How does a small protein grip a surface that is greasy and charged at once? This site on the medium/long-chain acyl-CoA thioesterase YigI sets nonpolar side chains and exposed backbone beside several arginines, and covering any polar group means paying for the water it loses. Plausible as they may look, all structures and binding effects here are computed, not measured.

The target sequence is: MTDFFDLARGALHAQPFSMLLGTELVQIGERGLTLRLPIRDELRQQHGFVHGGVISYLADNALTFAGAIALGPRVVTGEYKISYLRPAVRGALLARAELVYAGRGHATCQCHVYVLDGEKETLVALAQGTINRVGDGTDGNHSHAGAEASAAPPATAPDDSSAKDR

The starting binder, a 78-residue minibinder, is: NDDDDDDDLFSKKGRLRRLKWWAEDTKEDLQRGTEGASPEQRRLRKELLRMIEEAGDDAEALEEARLFAFKNLHRIFQ

Folding the sequences together gives this model.
């Protein structure tokens, strides 16, 4: 537990994007983990709410760590769905992910994202996804994108390189 | 037994099964080799393979191997 916490925190700290955003590991165990992300103005969209992409990033990252509990350290998100339930405005985001099911090369995980403002926790998003073990040791499935993605520092990269915010 | 997926998921038996799956799949990856691997990467991959092979069905030893892989993830699998 404590040794695994230090390793998971190290993996998180190796993600430049997570360090840019300020994501913290709160706890991790055999059933799941919690990530925390203090809300800063740089994380807001134009109406003052936390950007949905930040919430999605946090859920995605938490799901991937939860899958790693079952599958080991070489994992990628295969897919996930997220439902945005309420706006997040101030305080900190908490993403609580848990392992729901594990097969040999994949795991199903669920993540509840809350905003904590003072002592009030409000559920702001719910996600569920499939996490895949990378490598070609899975049942003849050859996912080149998955294998290459997980060999880099464990991070889900945003694909918004052609932004039109100018 | 087959009806206890949630219990099997977090039971000692379920945990050992997942560790053995991880170990077998990782061993295959390590034995397949990688062209262009650095000397450090080759050394760490060989050590991880040794740990997996020595662990057999010992859950604690398998977990130690998995923690070693986790600690050295970028250096083993770049």
């Amino acid at each position: 537990m404590t040794d695994f916490f230090d390793l998971a925190r190290g993996a998180l700290h190796a993600q430049p994007f997570s360090m840019l955003l300020g994501t913290e590991l709160v706890q991790i165990g055999e059933r799941g983990l919690t990530l925390r992300l203090p809300i800063r103005d740089e994380l807001r969209q134009q109406h003052g709410f936390v950007h949905g992409g930040v919430i999605s990033y946090l859920a995605d990252n938490a799901l991937t760590f939860a899958g790693a509990i079952a599958l080991g350290p070489r994992v990628v998100t295969g897919e996930y769905k997220i439902s945005y339930l309420r706006p997040a405005v101030r305080g900190a985001l908490l993403a609580r992910a848990e392992l729901v099911y594990a097969g040999r090369g994949h795991a199903t995980c669920q993540c509840h994202v809350y905003v904590l403002d003072g002592e009030k926790e409000t559920l702001v998003a719910l996600a569920q996804g499939t996490i895949n073990r990378v490598g070609d040791g899975t049942d003849g499935n050859h996912s080149h994108a998955g294998a290459e993605a997980s060999a880099a520092p464990p991070a889900t990269a945003p694909d918004d390189s052609s932004a039109k915010d100018r | 037994n087959d009806d206890d997926d949630d219990d099997d998921l977090f039971s000692k038996k379920g945990r050992l099964r997942r560790l053995k799956w991880w170990a077998e799949d990782t061993k295959e990856d390590l034995q397949r080799g990688t062209e262009g691997a650095s000397p450090e990467q080759r050394r760490l991959r060989k050590e991880l393979l040794r740990m997996i092979e020595e662990a057999g069905d010992d859950a604690e030893a398998l977990e130690e191997a998995r923690l070693f892989a986790f600690k050295n993830l970028h250096r083993i699998f770049q």

Each design adds mutations to the current lead, initially this starting binder. Target residues are always labelled as such; all others belong to the binder.

## Design 1: F10Y/W21R

Loop residue F10 rests against the target's R31 and L99, while W21, in the first helix, covers target G103 and R104. F10Y/W21R is predicted to render the binder far less potent. No reliable bound arrangement emerges. An arginine facing target R104 may be repelled, though the added hydroxyl at position 10 could also contribute.

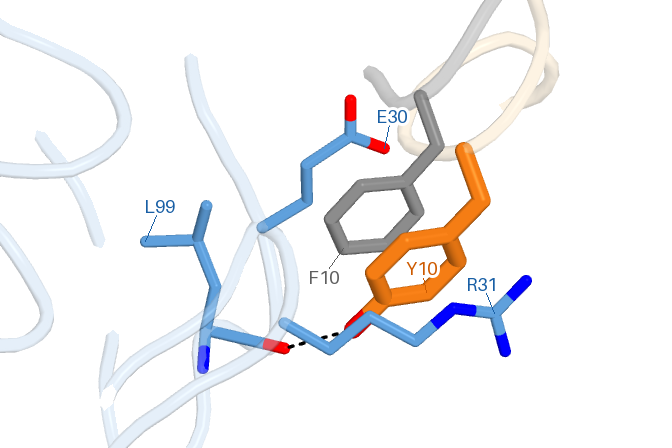
F10Y near target E30, R31 and L99, with the old side chain gray, the new one orange and target residues blue. Each close-up shows one of several predicted models, with close polar atoms joined by dashes; the text goes by what most predictions agree on, which may be fewer bonds.

## Design 2: L9P/R18Y

L9 lies in the loop against target L99, V100 and A102, and R18 reaches from the first helix to target A70. Relative to the current lead, L9P/R18Y makes a much poorer predicted binder. The complex cannot be placed with confidence. Proline restricts the backbone and tyrosine brings a rigid ring, and this pair cannot separate their effects.

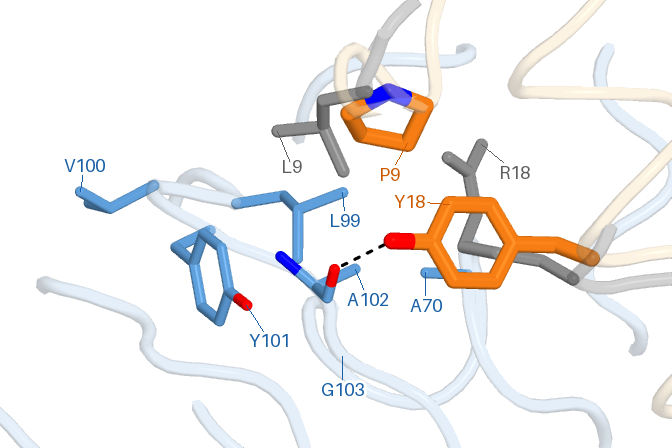
L9P/R18Y with target A70 and L99 through G103.

## Design 3: R18M/T26Q

R18 touches target A70, whereas T26, in the same helix, has no lasting partner. Taken together, R18M/T26Q appears binding-neutral in the prediction, and the lead stays. In a shifted pose, M18 keeps the A70 contact and Q26 hydrogen-bonds to target R74. A flexible, unbranched chain may be enough at position 18, even without a charge.

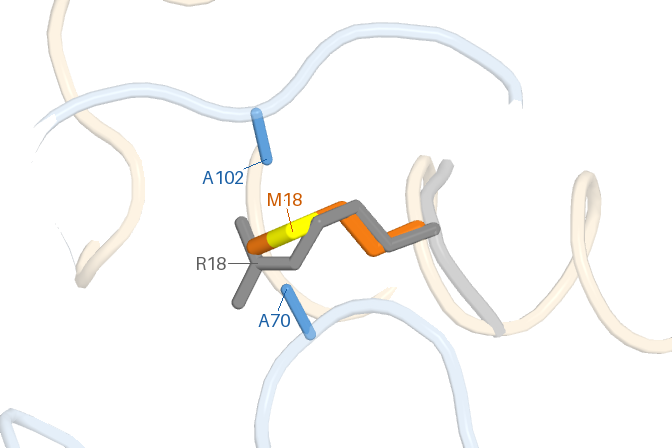
R18M beside target A70 and A102.

## Design 4: D25V/K71E

D25, in the first helix, forms salt bridges with target R104 and R133; K71, in the third, leans on target L7. With D25V/K71E, computed binding comes out weaker than for the current lead. E71 still touches L7, but V25 merely rests against R133. Losing both salt bridges is the likelier cost.

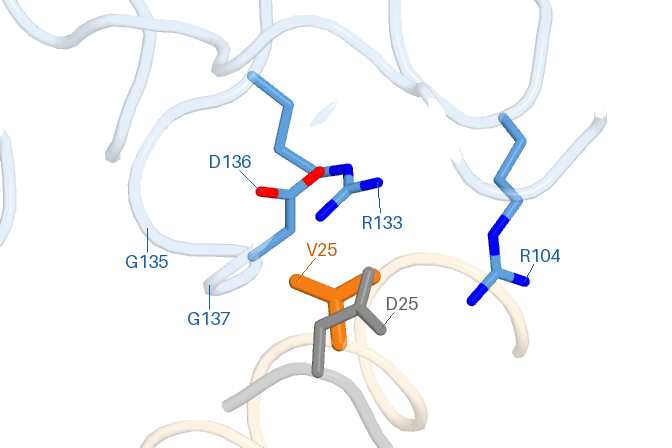
D25V with target R104, R133 and G135 through G137.

## Design 5: E28N/D29R

Further along the first helix, E28 has no steady contact and D29 pairs with target R74. When you put E28N/D29R into the binder, predicted affinity falls sharply. There is no dependable pose to inspect, but removing two acids and adding a base probably suits this arginine-rich surface poorly.

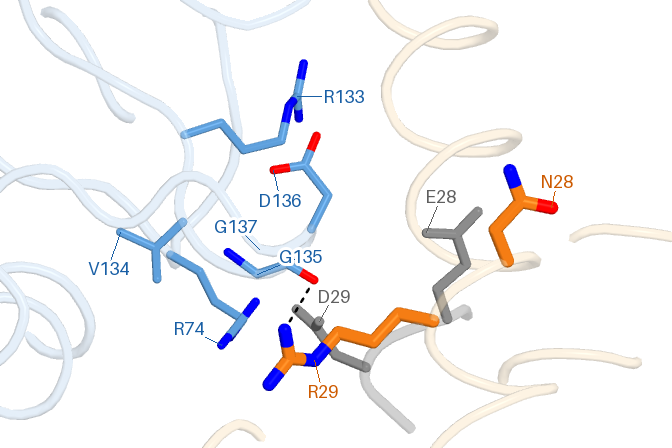
E28N/D29R near target R74 and R133 through G137.

## Design 6: E24R/F77Y

E24 makes a salt bridge from the first helix to target R104, and F77, in the terminal strand, lies against target R74. E24R/F77Y is expected to render the binder less potent. Y77 keeps its contact, while R24 brings positive charge close to R104. Turning attraction into repulsion plausibly explains the loss.

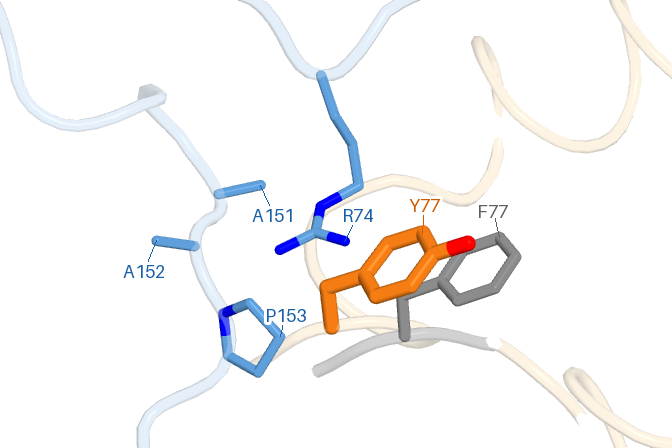
F77Y with target R74, A151, A152 and P153.

## Design 7: L9V/D25N

L9 sits on target L99, V100 and A102, and D25 bridges target R104 and R133. Compared with the current lead, L9V/D25N gives a far poorer binder in the model. V9 now touches target L99 and Y101. N25 hydrogen-bonds to the side chain and backbone of target R104, which also gains a salt bridge from E28. Asparagine resembles aspartate without its charge, so neutral hydrogen bonds may be inadequate here, although the altered loop packing could share the blame.

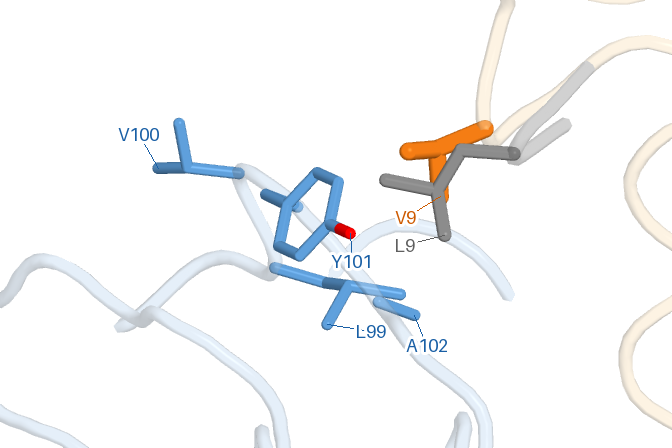
L9V against target L99 through A102.

## Design 8: R66A/A69F

In the third helix, R66 hydrogen-bonds to the backbone of target I69 and lies against target G72, while A69 only grazes target P73. As a pair, R66A/A69F appears to disfavor predicted binding strongly. A66 loses its hold, F69 meets target P73 and R74, and L67 leaves target F4. The ring may push the helix out of position just as its backbone anchor disappears.

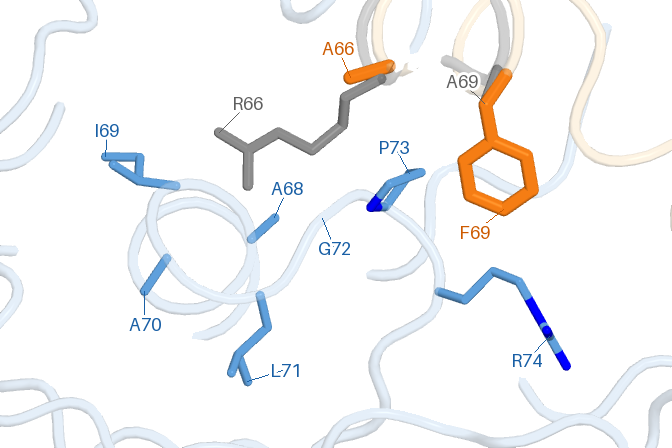
R66A/A69F with target A68 through R74.

## Design 9: W22R/F77Y

W22, in the first helix, brushes target L71, G72, P73 and R133, and F77 contacts target R74. With W22R/F77Y, modelled binding is weaker than the current lead's. R22 hydrogen-bonds to the backbone of target A70 and R104 but sits near the positive charges of target R104 and R133. Y77 hardly reaches R74, and L73 loses its packing. Repulsion and looser packing may outweigh the new bonds, and F77Y, present in two losing designs, is also suspect.

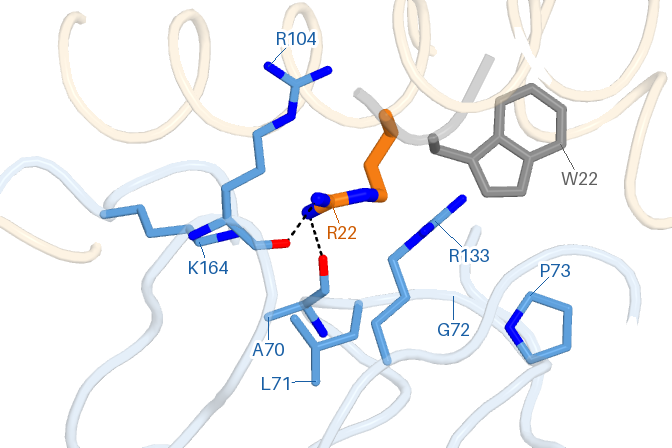
W22R among target A70 through P73, R104, R133 and K164.

## Design 10: R18F/K71T

R18 contacts target A70, and K71 contacts target L7. Put R18F/K71T into the binder, and expected affinity drops steeply. No convincing complex forms. Since methionine was tolerated at 18 and both rings accompany failure, the space may be too tight for an aromatic group. Threonine, a poor helix former, could add to the damage.

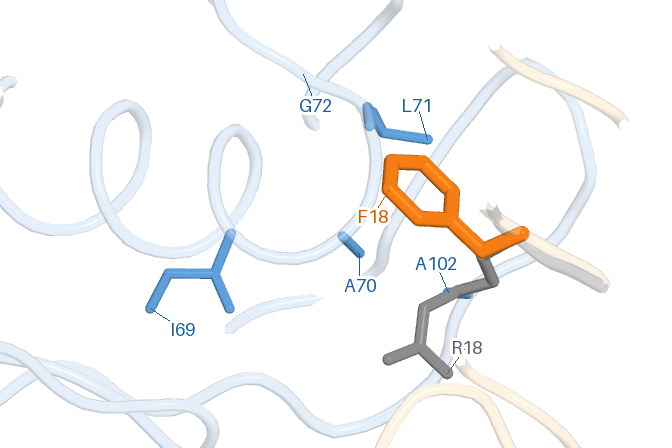
R18F laid onto the earlier design's pose, with target I69 through G72 and A102.

## Design 11: F70W/N72H

F70 projects from the third helix onto target F4, L7 and P73, while N72 has no regular partner. F70W/N72H is predicted to render the binder more potent, and this design becomes the current lead. W70 keeps those contacts and adds target A68, while H72 stays unengaged. The larger indole probably fills the nonpolar patch better, although the pose also shifts, bringing L9 to target Y101 and F10 to target E30.

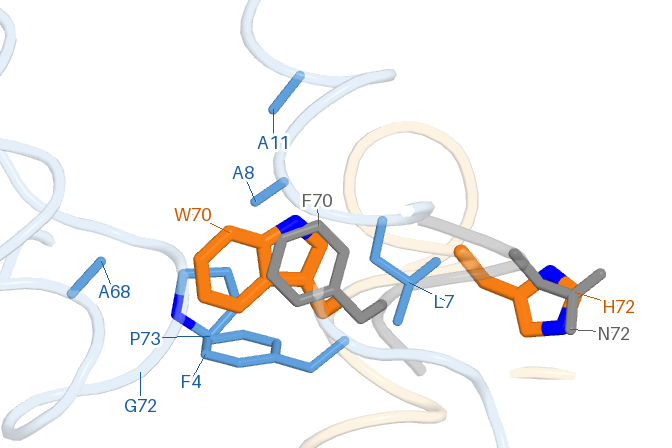
F70W/N72H with target F4, L7, A8, A11, A68, G72 and P73.

## Design 12: W21E/F77W

W21 covers target G103 and R104, and F77 rests on target R74. Relative to the new lead, W21E/F77W makes a poorer predicted binder. E21 touches R104 without forming a salt bridge and loses G103, while W77 adds target D136. With either charge at 21 now appearing in a losing design, a broad ring may matter more there than electrostatics.

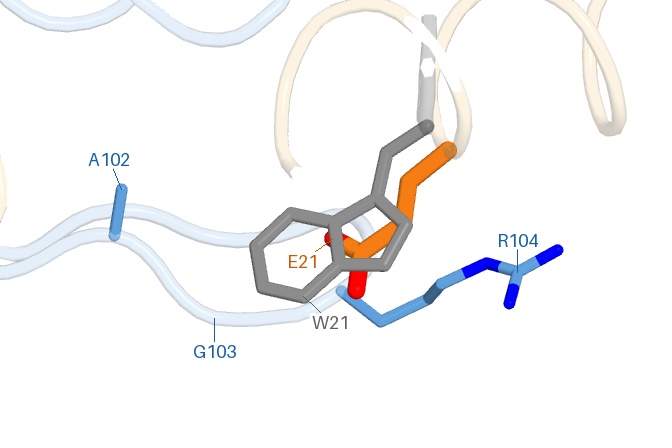
W21E beside target A102, G103 and R104.

## Design 13: F10E/R18Y

In this lead, F10 contacts target E30 and R31, and R18 skims target A70 and A102. Taken together, F10E/R18Y appears to disfavor binding heavily in the calculation. The model finds no trustworthy pose. Another ring at 18 fits the crowding explanation, but replacing phenylalanine with an acid near target E30 could be just as harmful.

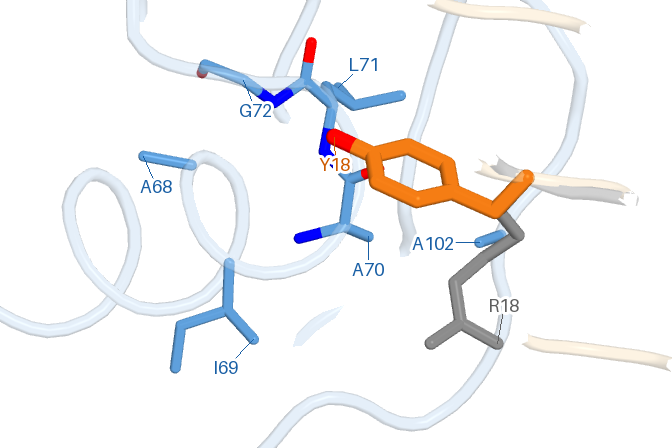
R18Y laid onto the earlier design's pose, with target A68 through G72 and A102.

## Design 14: W22V/R45L

W22 lightly touches target L71, G72 and P73, and R45, in the second helix, makes no steady contact. With W22V/R45L, predicted binding comes out much weaker than for the current lead. V22 just reaches L71, and L45 remains unengaged. As the pose moves, R66 loses its backbone hydrogen bond, now to target A70, and L73 leaves target P73. Tryptophan may brace these neighbors, but the direct contacts do not explain so large a loss.

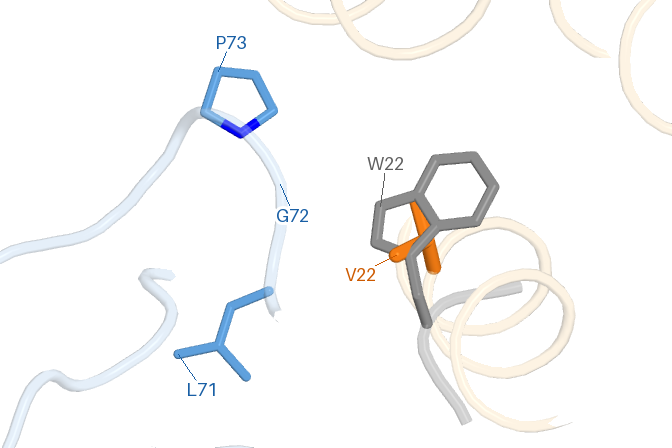
W22V near target L71, G72 and P73.

## Design 15: K71L/L73F

K71 lies on target L7, and L73, just past the third helix, on target P73 and R74. When K71L/L73F goes into the binder, computed affinity falls. Both new residues keep the same partners in a shifted pose, so the contacts leave the decline unexplained. Added hydrophobicity need not mean a better fit.

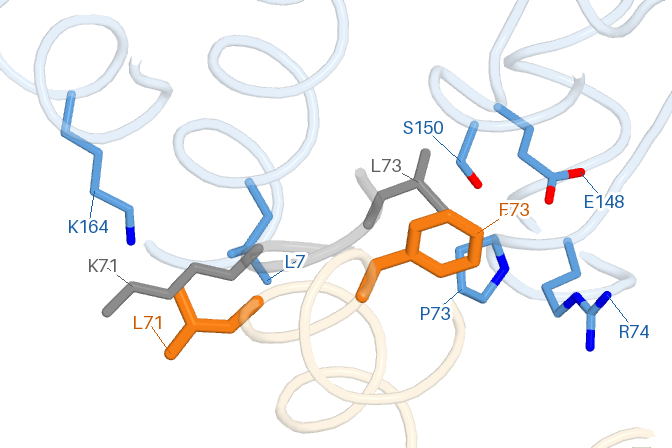
K71L/L73F with target L7, P73, R74, E148, S150 and K164.

## Design 16: L9Y/D29Q

L9 spans target L99 through A102, and D29 now pairs with both target R74 and R133. L9Y/D29Q is expected to render the binder far less potent. Its placement on the target is uncertain. As with D29R, removing the acid may cost a key attraction, and tyrosine may also be too bulky at 9.

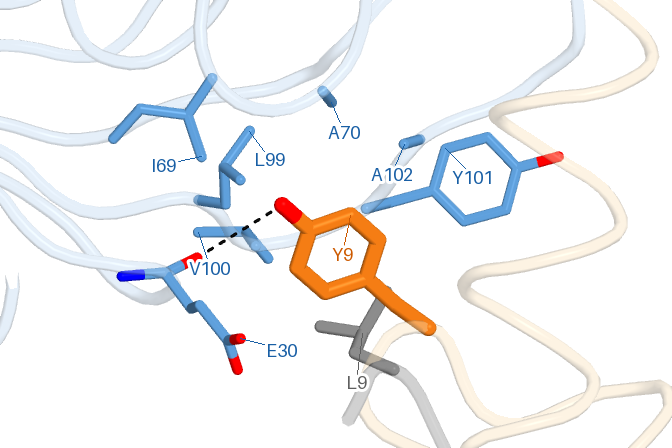
L9Y with target E30, I69, A70 and L99 through A102.

## Design 17: R15K/R45N

R15, in the first helix, only brushes target E30, and R45 has no stable partner. Relative to the current lead, R15K/R45N makes a better predicted binder, and both mutations are carried forward. K15 forms a salt bridge with E30, while N45 makes no steady contact. D29 trades target R74 for target G135 and the backbone of target D136, and R66 loses its backbone bond. Lysine may meet the acid at a better distance, though the gain could also come from the wider rearrangement.

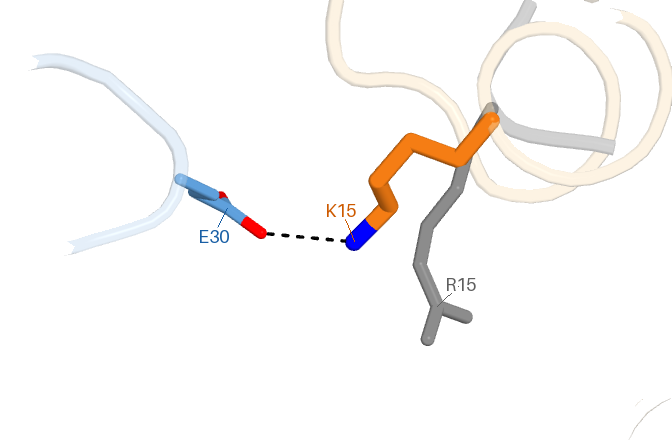
R15K beside target E30.

## Design 18: L9P/E63R

L9 lies along target L99 through A102, and E63, in the third helix, grazes target M1. As a pair, L9P/E63R appears to favor predicted binding, and it takes the lead. P9 touches the same stretch only lightly, and R63 has no steady partner. However, F10 settles on target L99, and R18 hydrogen-bonds to the backbone of target A102. Proline may shape the loop to help these neighbors. Its presence here also points to R18Y as the likelier problem in design 2.

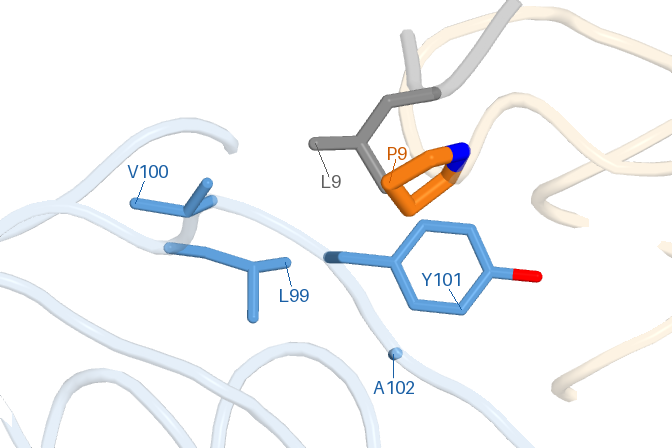
L9P against target L99 through A102.

## What the target wants

The best design overall carries L9P/R15K/R45N/E63R/F70W/N72H. It is predicted to bind far better than the starting binder, with a confidently modelled interface.

Its sequence is: NDDDDDDDPFSKKGKLRRLKWWAEDTKEDLQRGTEGASPEQRRLNKELLRMIEEAGDDAEALREARLFAWKHLHRIFQ

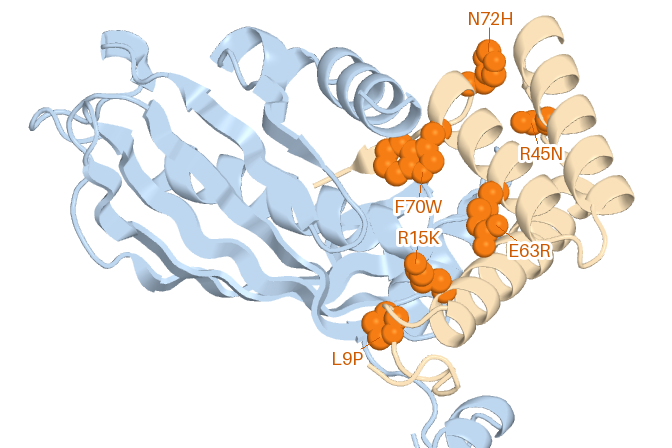
The final complex, with the target pale blue, the binder pale orange and side chains that differ from the start as orange spheres.

Because the mutations came in pairs, individual preferences remain inferences. The predictions favor a large aromatic at 70, where tryptophan finally contacts target F4, L7, A8, A11, F65, A68 and P73. They also favor keeping F10 on target R31 and L99, W21 over target G103 and R104, and W22 despite its light contacts. At the binder's end, R75 and F77 pair backbone to backbone with target P73, V75 and T77, while I76 rests on target T64, F65 and V75.

For the polar surface, the predictions favor acids at 24, 25 and 29 facing target R104 and R133, and lysine at 15 facing target E30. Long, flexible side chains suit 18 and 66, where arginines reach the target's backbone, and proline is accommodated at 9. The changes they disfavor are neutralizing or reversing those acids, adding positive charge beside the target's arginines, placing a ring at 18, and replacing the aromatics at 10, 21 and 22.